The target, a bacterial tautomerase family protein, had this sequence: MCRPKLSEVVHSCLVYALALPVKKRFQRFFPLTADDFIFPSDRSAHYTIVEIYMFEGRSEAAKKRLIRLLFERFAAELNYDVNDLEVNLIETPRANWGIRGRPGDELALSYDVEV

The starting design, a 68-residue minibinder, was: SFFGDGSGPLPIVIYVEDALEFLQDVRTEEDYDEFVRFLLVNRGAESIDDLSEEDQRLVAIARRKAEQ

This is the structural model for those sequences.
């Protein structure tokens, strides 16, 4: 099964490029049949789209570094053709992301009261 | 195939941790150092003084948590 290696390559890129905590891995894999994933013939059967949801606030340099590293590591460690990988970074304002029981911009409000 | 019996196209959806979530887990001096590095890297900043006022406030909170 190749998913553990794919999962590790992706996570290591995120940790290295974005300095994320190593233990914070959030990944979903959506295996699709040929009937459910239609793409042009210049891609192979390994065509992969990596969609990364993140909060706004990261610099353009950090985001580009992540994208470049993903292409580099997929080629070197997974033997991917450059045309078989696409990366989409999807940025969301903190207020639009509900997490830990509240809107994401409210996570630090309890600390502000204590300061 | 490259992916074994699960071979073929495989969309991947990833979520990336935010500074506020990271801050929740700061406990030690090492955690503080990692949090500062996280902010500098993700904001494209070279020092704490270059961070926004909001992010500098988060650094101050992290320092307090690490000292307790």
């Amino acid at each position: 099964m190749c998913r553990p290696k794919l999962s590790e390559v992706v996570h290591s890129c995120l940790v290295y490029a974005l300095a994320l905590p190593v233990k914070k891995r959030f990944q979903r894999f959506f295996p699709l049949t040929a009937d459910d994933f239609i793409f042009p013939s210049d891609r192979s059967a390994h065509y992969t789209i990596v969609e990364i949801y993140m909060f706004e606030g990261r610099s353009e340099a950090a985001k580009k570094r992540l994208i470049r590293l993903l292409f580099e590591r997929f080629a070197a460690e997974l033997n991917y053709d450059v045309n078989d990988l696409e990366v989409n970074l999807i940025e969301t304002p903190r207020a639009n992301w509900g997490i830990r029981g509240r809107p994401g911009d409210e996570l630090a409000l309890s600390y502000d009261v204590e300061v | 195939s490259f992916f074994g019996d699960g071979s073929g196209p495989l969309p991947i959806v990833i979520y990336v941790e935010d500074a506020l979530e990271f801050l929740q887990d700061v406990r030690t001096e090492e955690d503080y150092d990692e949090f500062v590095r996280f902010l500098l890297v993700n904001r494209g900043a070279e020092s704490i003084d270059d961070l926004s006022e909001e992010d500098q406030r988060l650094v101050a909170i992290a320092r307090r948590k690490a000292e307790q």

The binder began with its strand, P11 to V16, paired between target strands F26 to F30 and I49 to Y53. Its first helix lay near target K24, R94 and Y111, and the end of its second helix met target L18 and R58. All structures and changes in binding described here were computed, not measured.

The predicted verdict on trial 1, P9E with E54M, was unchanged binding. Binder E9 gained a backbone hydrogen bond to target L32 but lost the proline's contacts with F39 and A45, while binder M54 gave up a salt bridge to target R94. The swaps may have offset each other or mattered little, and neither was kept.

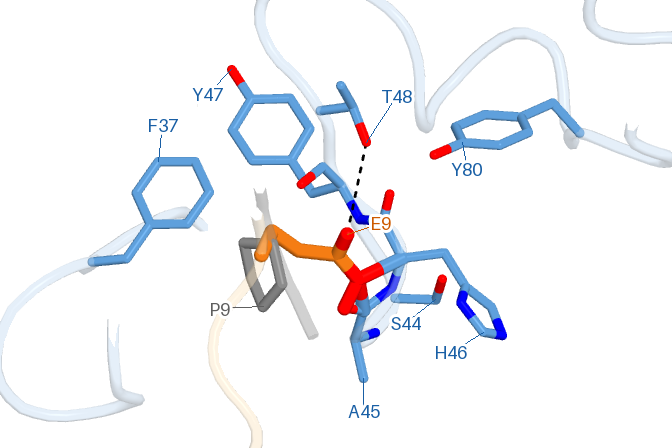
P9E near target F37, A45 and Y47, with the old side chain gray, the new one orange and target residues blue. These views use one predicted model apiece and draw its polar contacts as dashes; the text goes by what most predictions agree on, which may be fewer bonds.

Versus the parent sequence, D18M in trial 2 was predicted to bind worse. Binder D18, in the loop after the strand, had rested against target F55 and formed a salt bridge with R94. The variant could not be placed reliably, but losing that charge pair is a plausible cause.

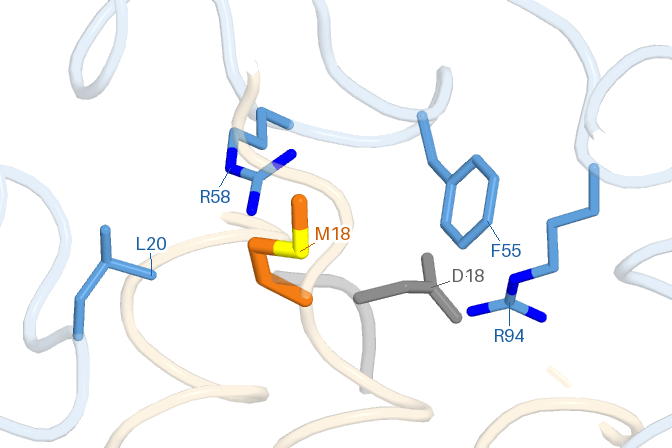
D18M near target F55, R58 and R94.

Predicted binding by the T28N variant of trial 3 resembled that of the parent sequence. Neither residue in this binder loop made steady contact with the target, which probably explains the indifference. The swap was dropped.

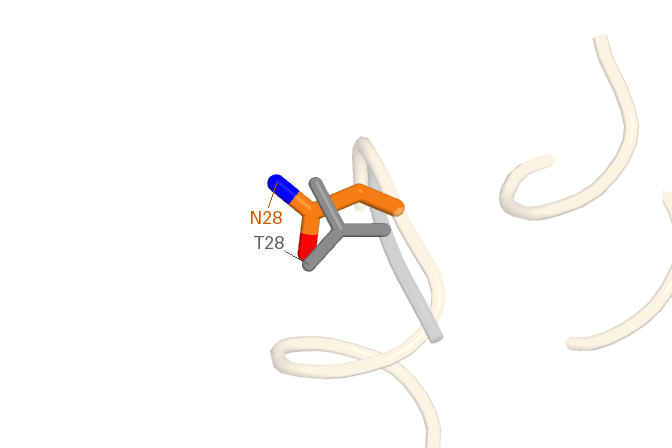
T28N, with no target residue close enough to draw.

In trial 4, the predicted effect of D18I with E54Y was detrimental. Both swaps removed binder acids that had paired with target R94. No dependable pose emerged, though the result agreed with D18M.

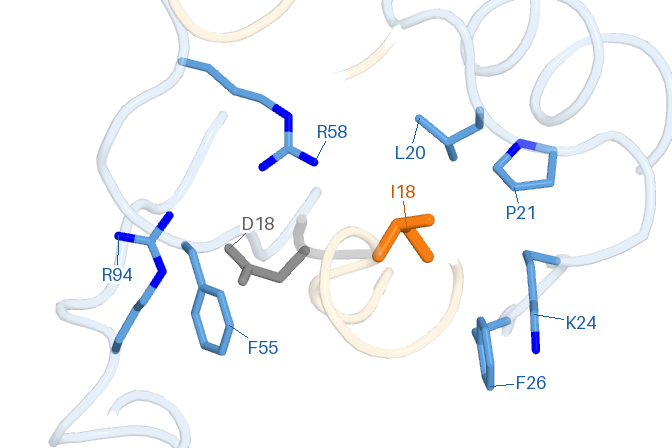
D18I near target F55, R58 and R94.

The binder bearing E17Y and Q24E, in trial 5, far outperformed the parent sequence in the prediction. Binder Y17 gave up a salt bridge to target K24 but lay against both K24 and P21, keeping its backbone hydrogen bond to R58. In the first helix, binder Q24 had touched only target Y111, whereas E24 added a salt bridge to R100, contact with L107 and a hydrogen bond to the A108 backbone. Binder D25 also paired with target R100. A ring against proline and acids around an arginine both make chemical sense, but their shares cannot be separated. This variant became the parent sequence.

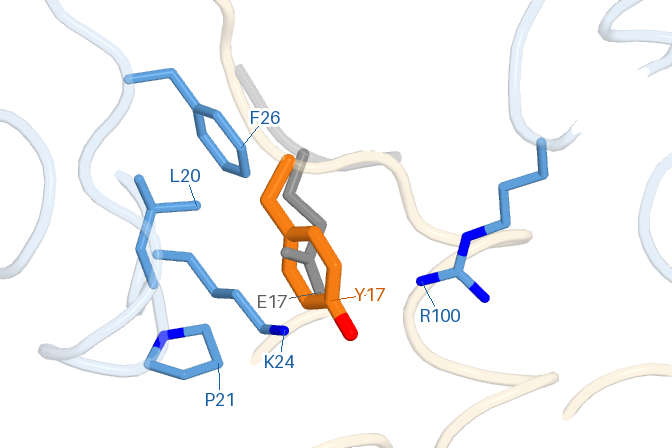
E17Y near target P21, K24 and F26.

Against the new parent sequence, the F2T and V16T variant of trial 6 lost on predicted affinity. Binder position 2, in the N-terminal loop, let go of target H46. On the strand, binder T16 added hydrogen bonds to target R58 and the Y53 backbone but lost valine's contacts with L18 and L20. A hydroxyl may be a poor trade in that hydrophobic patch.

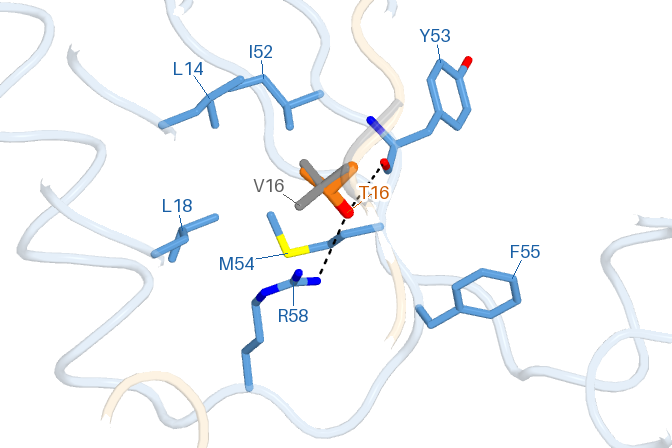
V16T near target L18, M54 and R58.

The predicted verdict on trial 7, F2N with E21N, was greatly reduced binding. Binder F2 had touched target H46, and E21, in the first helix, had lain against target I99 and formed a salt bridge with R100. Asparagine offers neither the ring nor the charge, though the pose was too uncertain to show what replaced them.

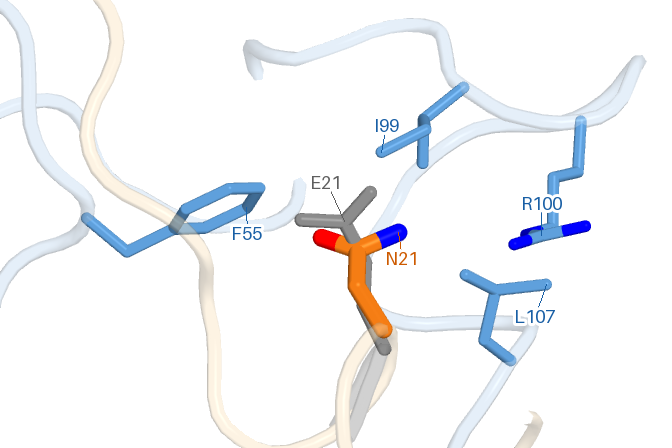
E21N near target I99 and R100.

Versus the parent sequence, F3M with E21R in trial 8 was modelled to bind far worse. Binder F3 had only grazed the target, while the other swap put a positive charge where an acid had faced target R100. Repulsion is a reasonable guess, but there was no trustworthy pose to check.

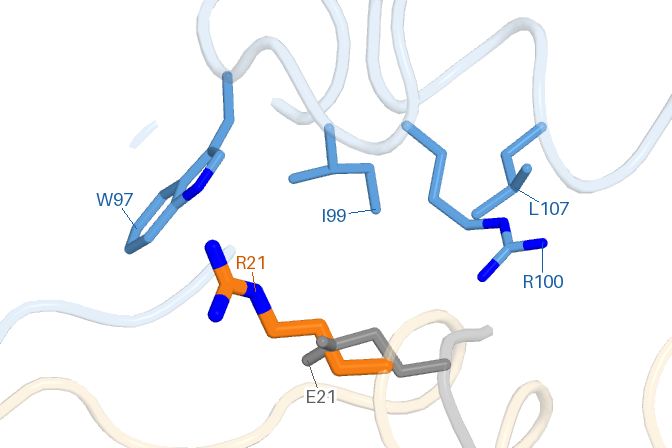
E21R near target W97, I99 and R100.

Predicted binding by the E21A variant of trial 9 trailed that of the parent sequence. Binder A21 made a backbone hydrogen bond to target R100 but lost the salt bridge and the contact with I99. Made alone, this swap showed that the glutamate mattered, probably through both charge and reach.

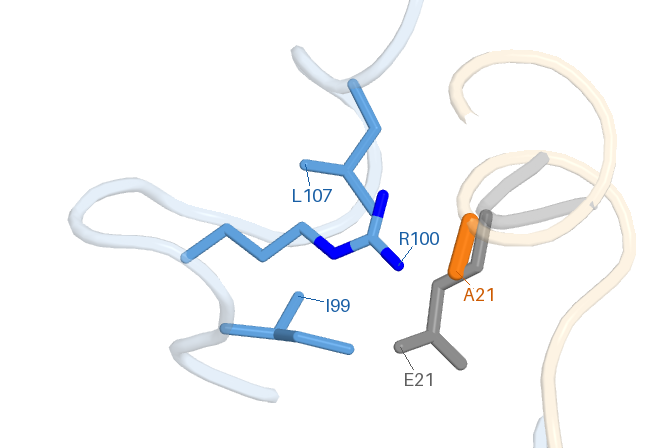
E21A near target I99, R100 and L107.

In trial 10, the predicted effect of P11R was favorable. At the start of the binder strand, proline had leaned on target F30 and L32. Arginine kept the backbone hydrogen bond to F30 and formed a salt bridge with target E51, while neighboring binder L10 gained a backbone bond to target I49. The charge pair and extended strand pairing likely both helped. P11R joined the parent sequence.

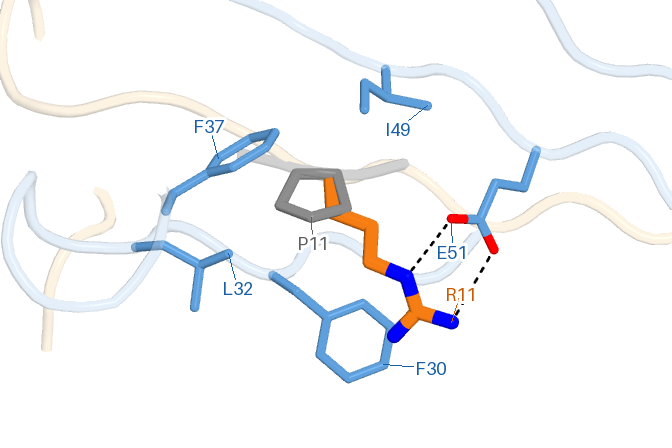
P11R near target F30, L32 and E51.

The binder bearing Y15W and F38Y, in trial 11, was predicted to underperform the parent sequence by a wide margin. On the strand, binder W15 reached target Y53, M54 and F55 but lost I99, and binder E24 lost its hydrogen bond to the target A108 backbone. Binder Y38, in the second helix, added a hydrogen bond to target R58. The bulkier tryptophan may have disturbed the fit nearby, though it was not tested alone.

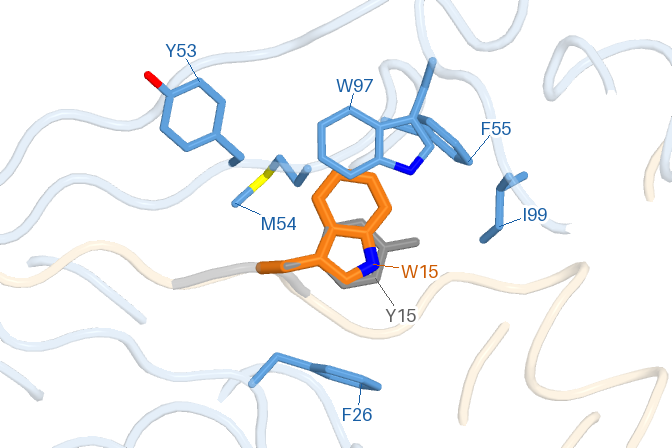
Y15W near target F26, F55, W97 and I99.

Against the parent sequence, the G6H and A19E variant of trial 12 lost on predicted affinity. Binder H6, in the N-terminal loop, picked up target P31. Binder E19, in the first helix, formed a salt bridge with target R94, but D18 lost its own. The new acid may simply have competed for the same arginine.

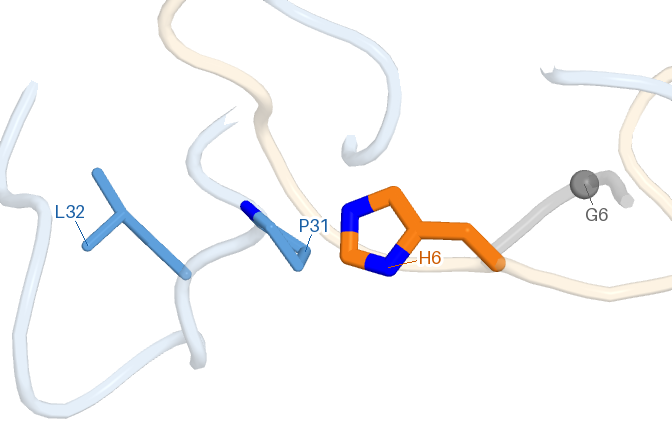
G6H near target P31 and L32, with the old binder laid onto the new pose.

The predicted verdict on trial 13, F2I with N42W, was sharply reduced binding. Binder F2 had touched target P31. Binder N42, in the second helix, had hydrogen-bonded to target R58 and to the backbones of L18 and S59. Tryptophan probably suits that close polar network poorly, although the complex could not be modelled with confidence.

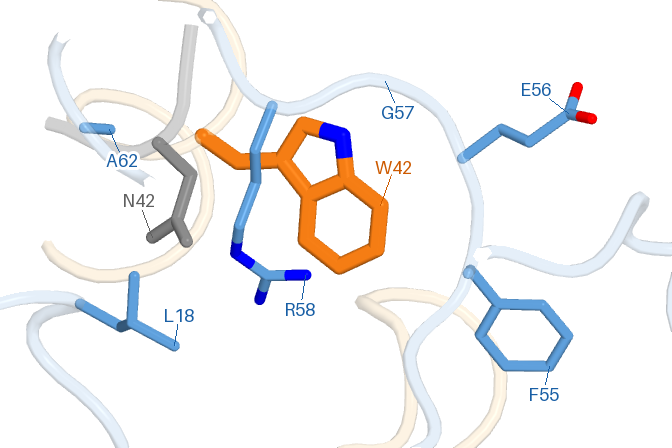
N42W near target L18, G57 and R58.

Versus the parent sequence, L10A with F38Y in trial 14 was predicted to bind better. Just before the binder strand, the smaller A10 exchanged leucine's contacts with target F29, Y47 and T48 for L32 and F37, keeping its backbone bond to I49. Binder Y38 stayed against target L20 and again hydrogen-bonded to R58. Neither swap was isolated, but F38Y's presence here makes Y15W the likelier liability in trial 11. Both L10A and F38Y entered the parent sequence.

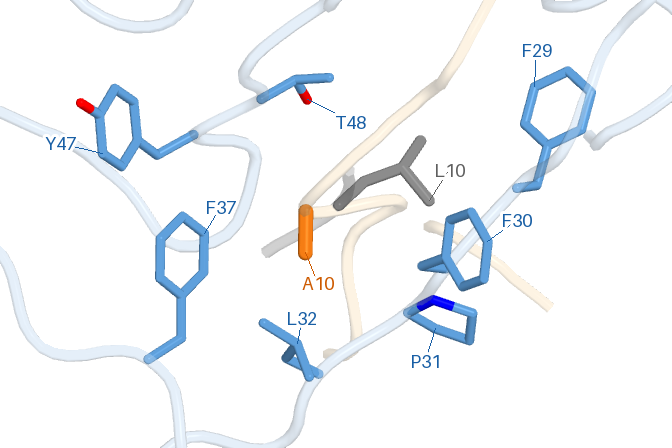
L10A near target P31, L32 and F37.

Predicted binding by the V16I and E24Y variant of trial 15 fell far behind that of the parent sequence. Binder I16 stayed among hydrophobic residues, trading target L20 for L18 and I52. Binder Y24 lay against target R100 and Y111 but lost the salt bridge and the hydrogen bond to A108. Those polar losses are the more obvious explanation, though isoleucine's extra bulk could have contributed.

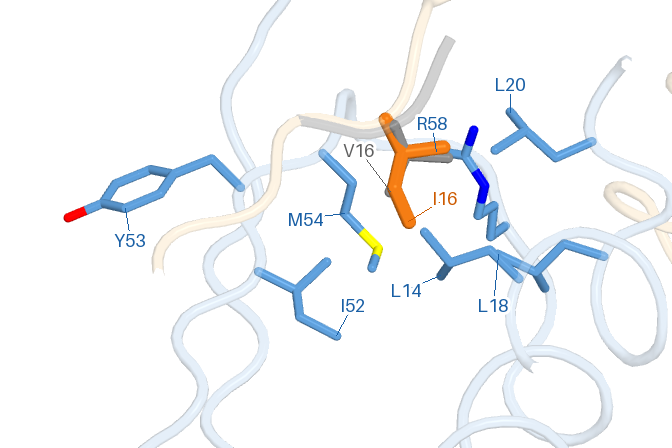
V16I near target L18, L20, I52 and M54.

In trial 16, the predicted effect of D18S with E21Y was strongly detrimental. Binder S18 still touched target F55, and Y21 still touched I99 and R100, but the salt bridges to R94 and R100 were gone. Contact without charge apparently did not suffice.

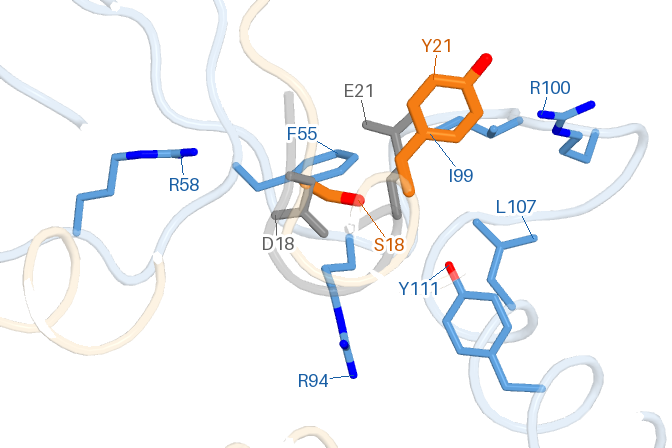
D18S and E21Y near target F55, R94, I99 and R100.

The binder bearing F2L and D25N, in trial 17, greatly underperformed the parent sequence in the prediction. Binder position 2 moved from target L6 to A45 and H46. In the first helix, neutral N25 lost the salt bridges to target K24 and R100, and binder E21 lost its bridge to R100 too. This suggests that the helix's acids worked as a group, although F2L may share the blame.

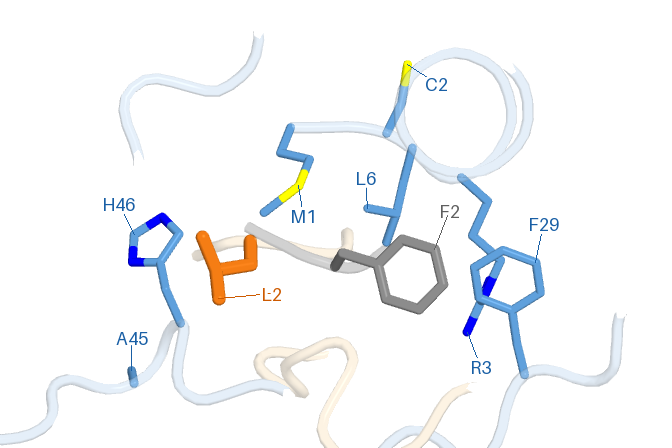
F2L near target L6, A45 and H46.

Against the parent sequence, the A10K and L20Y variant of trial 18 tied on predicted affinity. Binder K10 added hydrogen bonds to the backbones of target F30 and A45, while binder Y20 touched the same target R94, L107 and A108 as leucine had. Both positions seemed to have room for larger residues, but neither swap was kept.

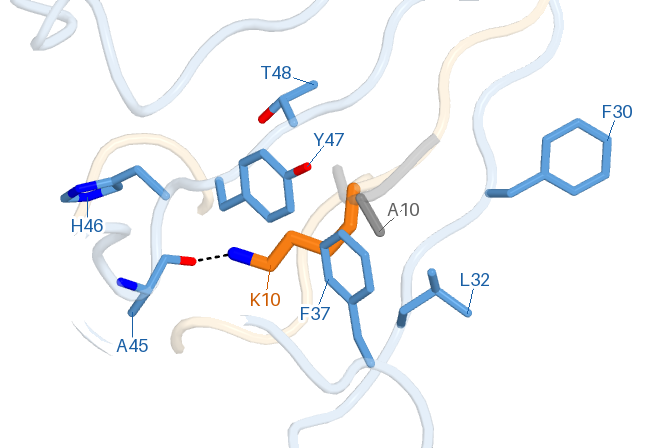
A10K near target F30, L32, F37 and A45.

The predicted verdict on trial 19, L20F with E24V, was reduced binding. Binder F20 shifted from target R94 toward R100 and Y111, and binder V24 lost the salt bridge to R100 and the hydrogen bond to A108. Since a ring at position 20 had seemed tolerable in trial 18, the missing glutamate is the likelier cause.

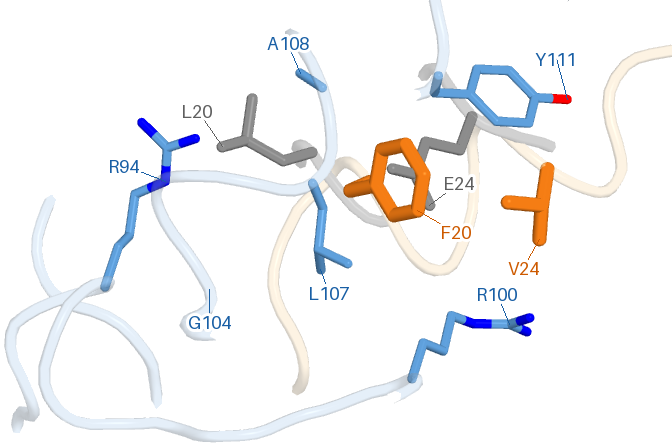
L20F and E24V near target R100, L107, A108 and Y111.

The best design came from trial 14 and carried L10A, P11R, E17Y, Q24E and F38Y. It was predicted to bind far better than the starting design, with a confidently modelled interface: SFFGDGSGPARIVIYVYDALEFLEDVRTEEDYDEFVRYLLVNRGAESIDDLSEEDQRLVAIARRKAEQ

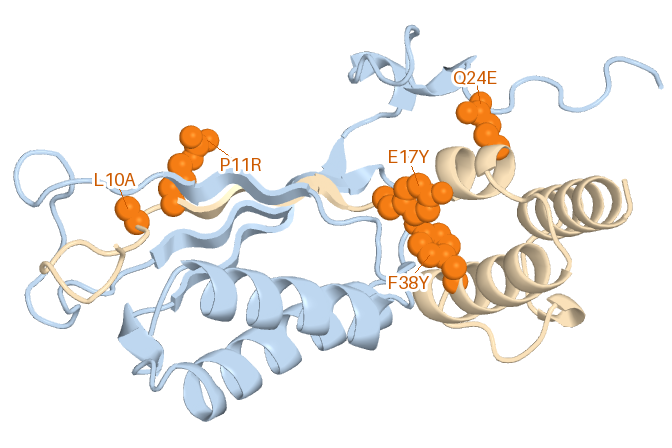
The final complex, with the target pale blue, the binder pale orange and side chains changed from the start as orange spheres.

For this target, the predictions favor a paired binder strand with hydrophobic I12, V13, I14 and V16, tyrosine at 15, and arginine at 11 to meet target E51. Beyond the strand they favor acids: binder D18 for target R94, and binder E21, E24 and D25 around target R100, with D25 also reaching K24. Single swaps support positions 11, 18 and 21, while the evidence for 24 and 25 comes from pairs. Binder A10, Y17 and Y38 also arrived in pairs, and Y38 joined N42 in hydrogen-bonding to target R58.

The predictions disfavor neutralizing or reversing those acids. Less certainly, they disfavor tryptophan at binder position 15 or 42, replacing V16, and adding an acid at 19 beside D18. Every variant replacing binder F2 also fared worse, but each carried another swap at the interface, so its own role remains unresolved.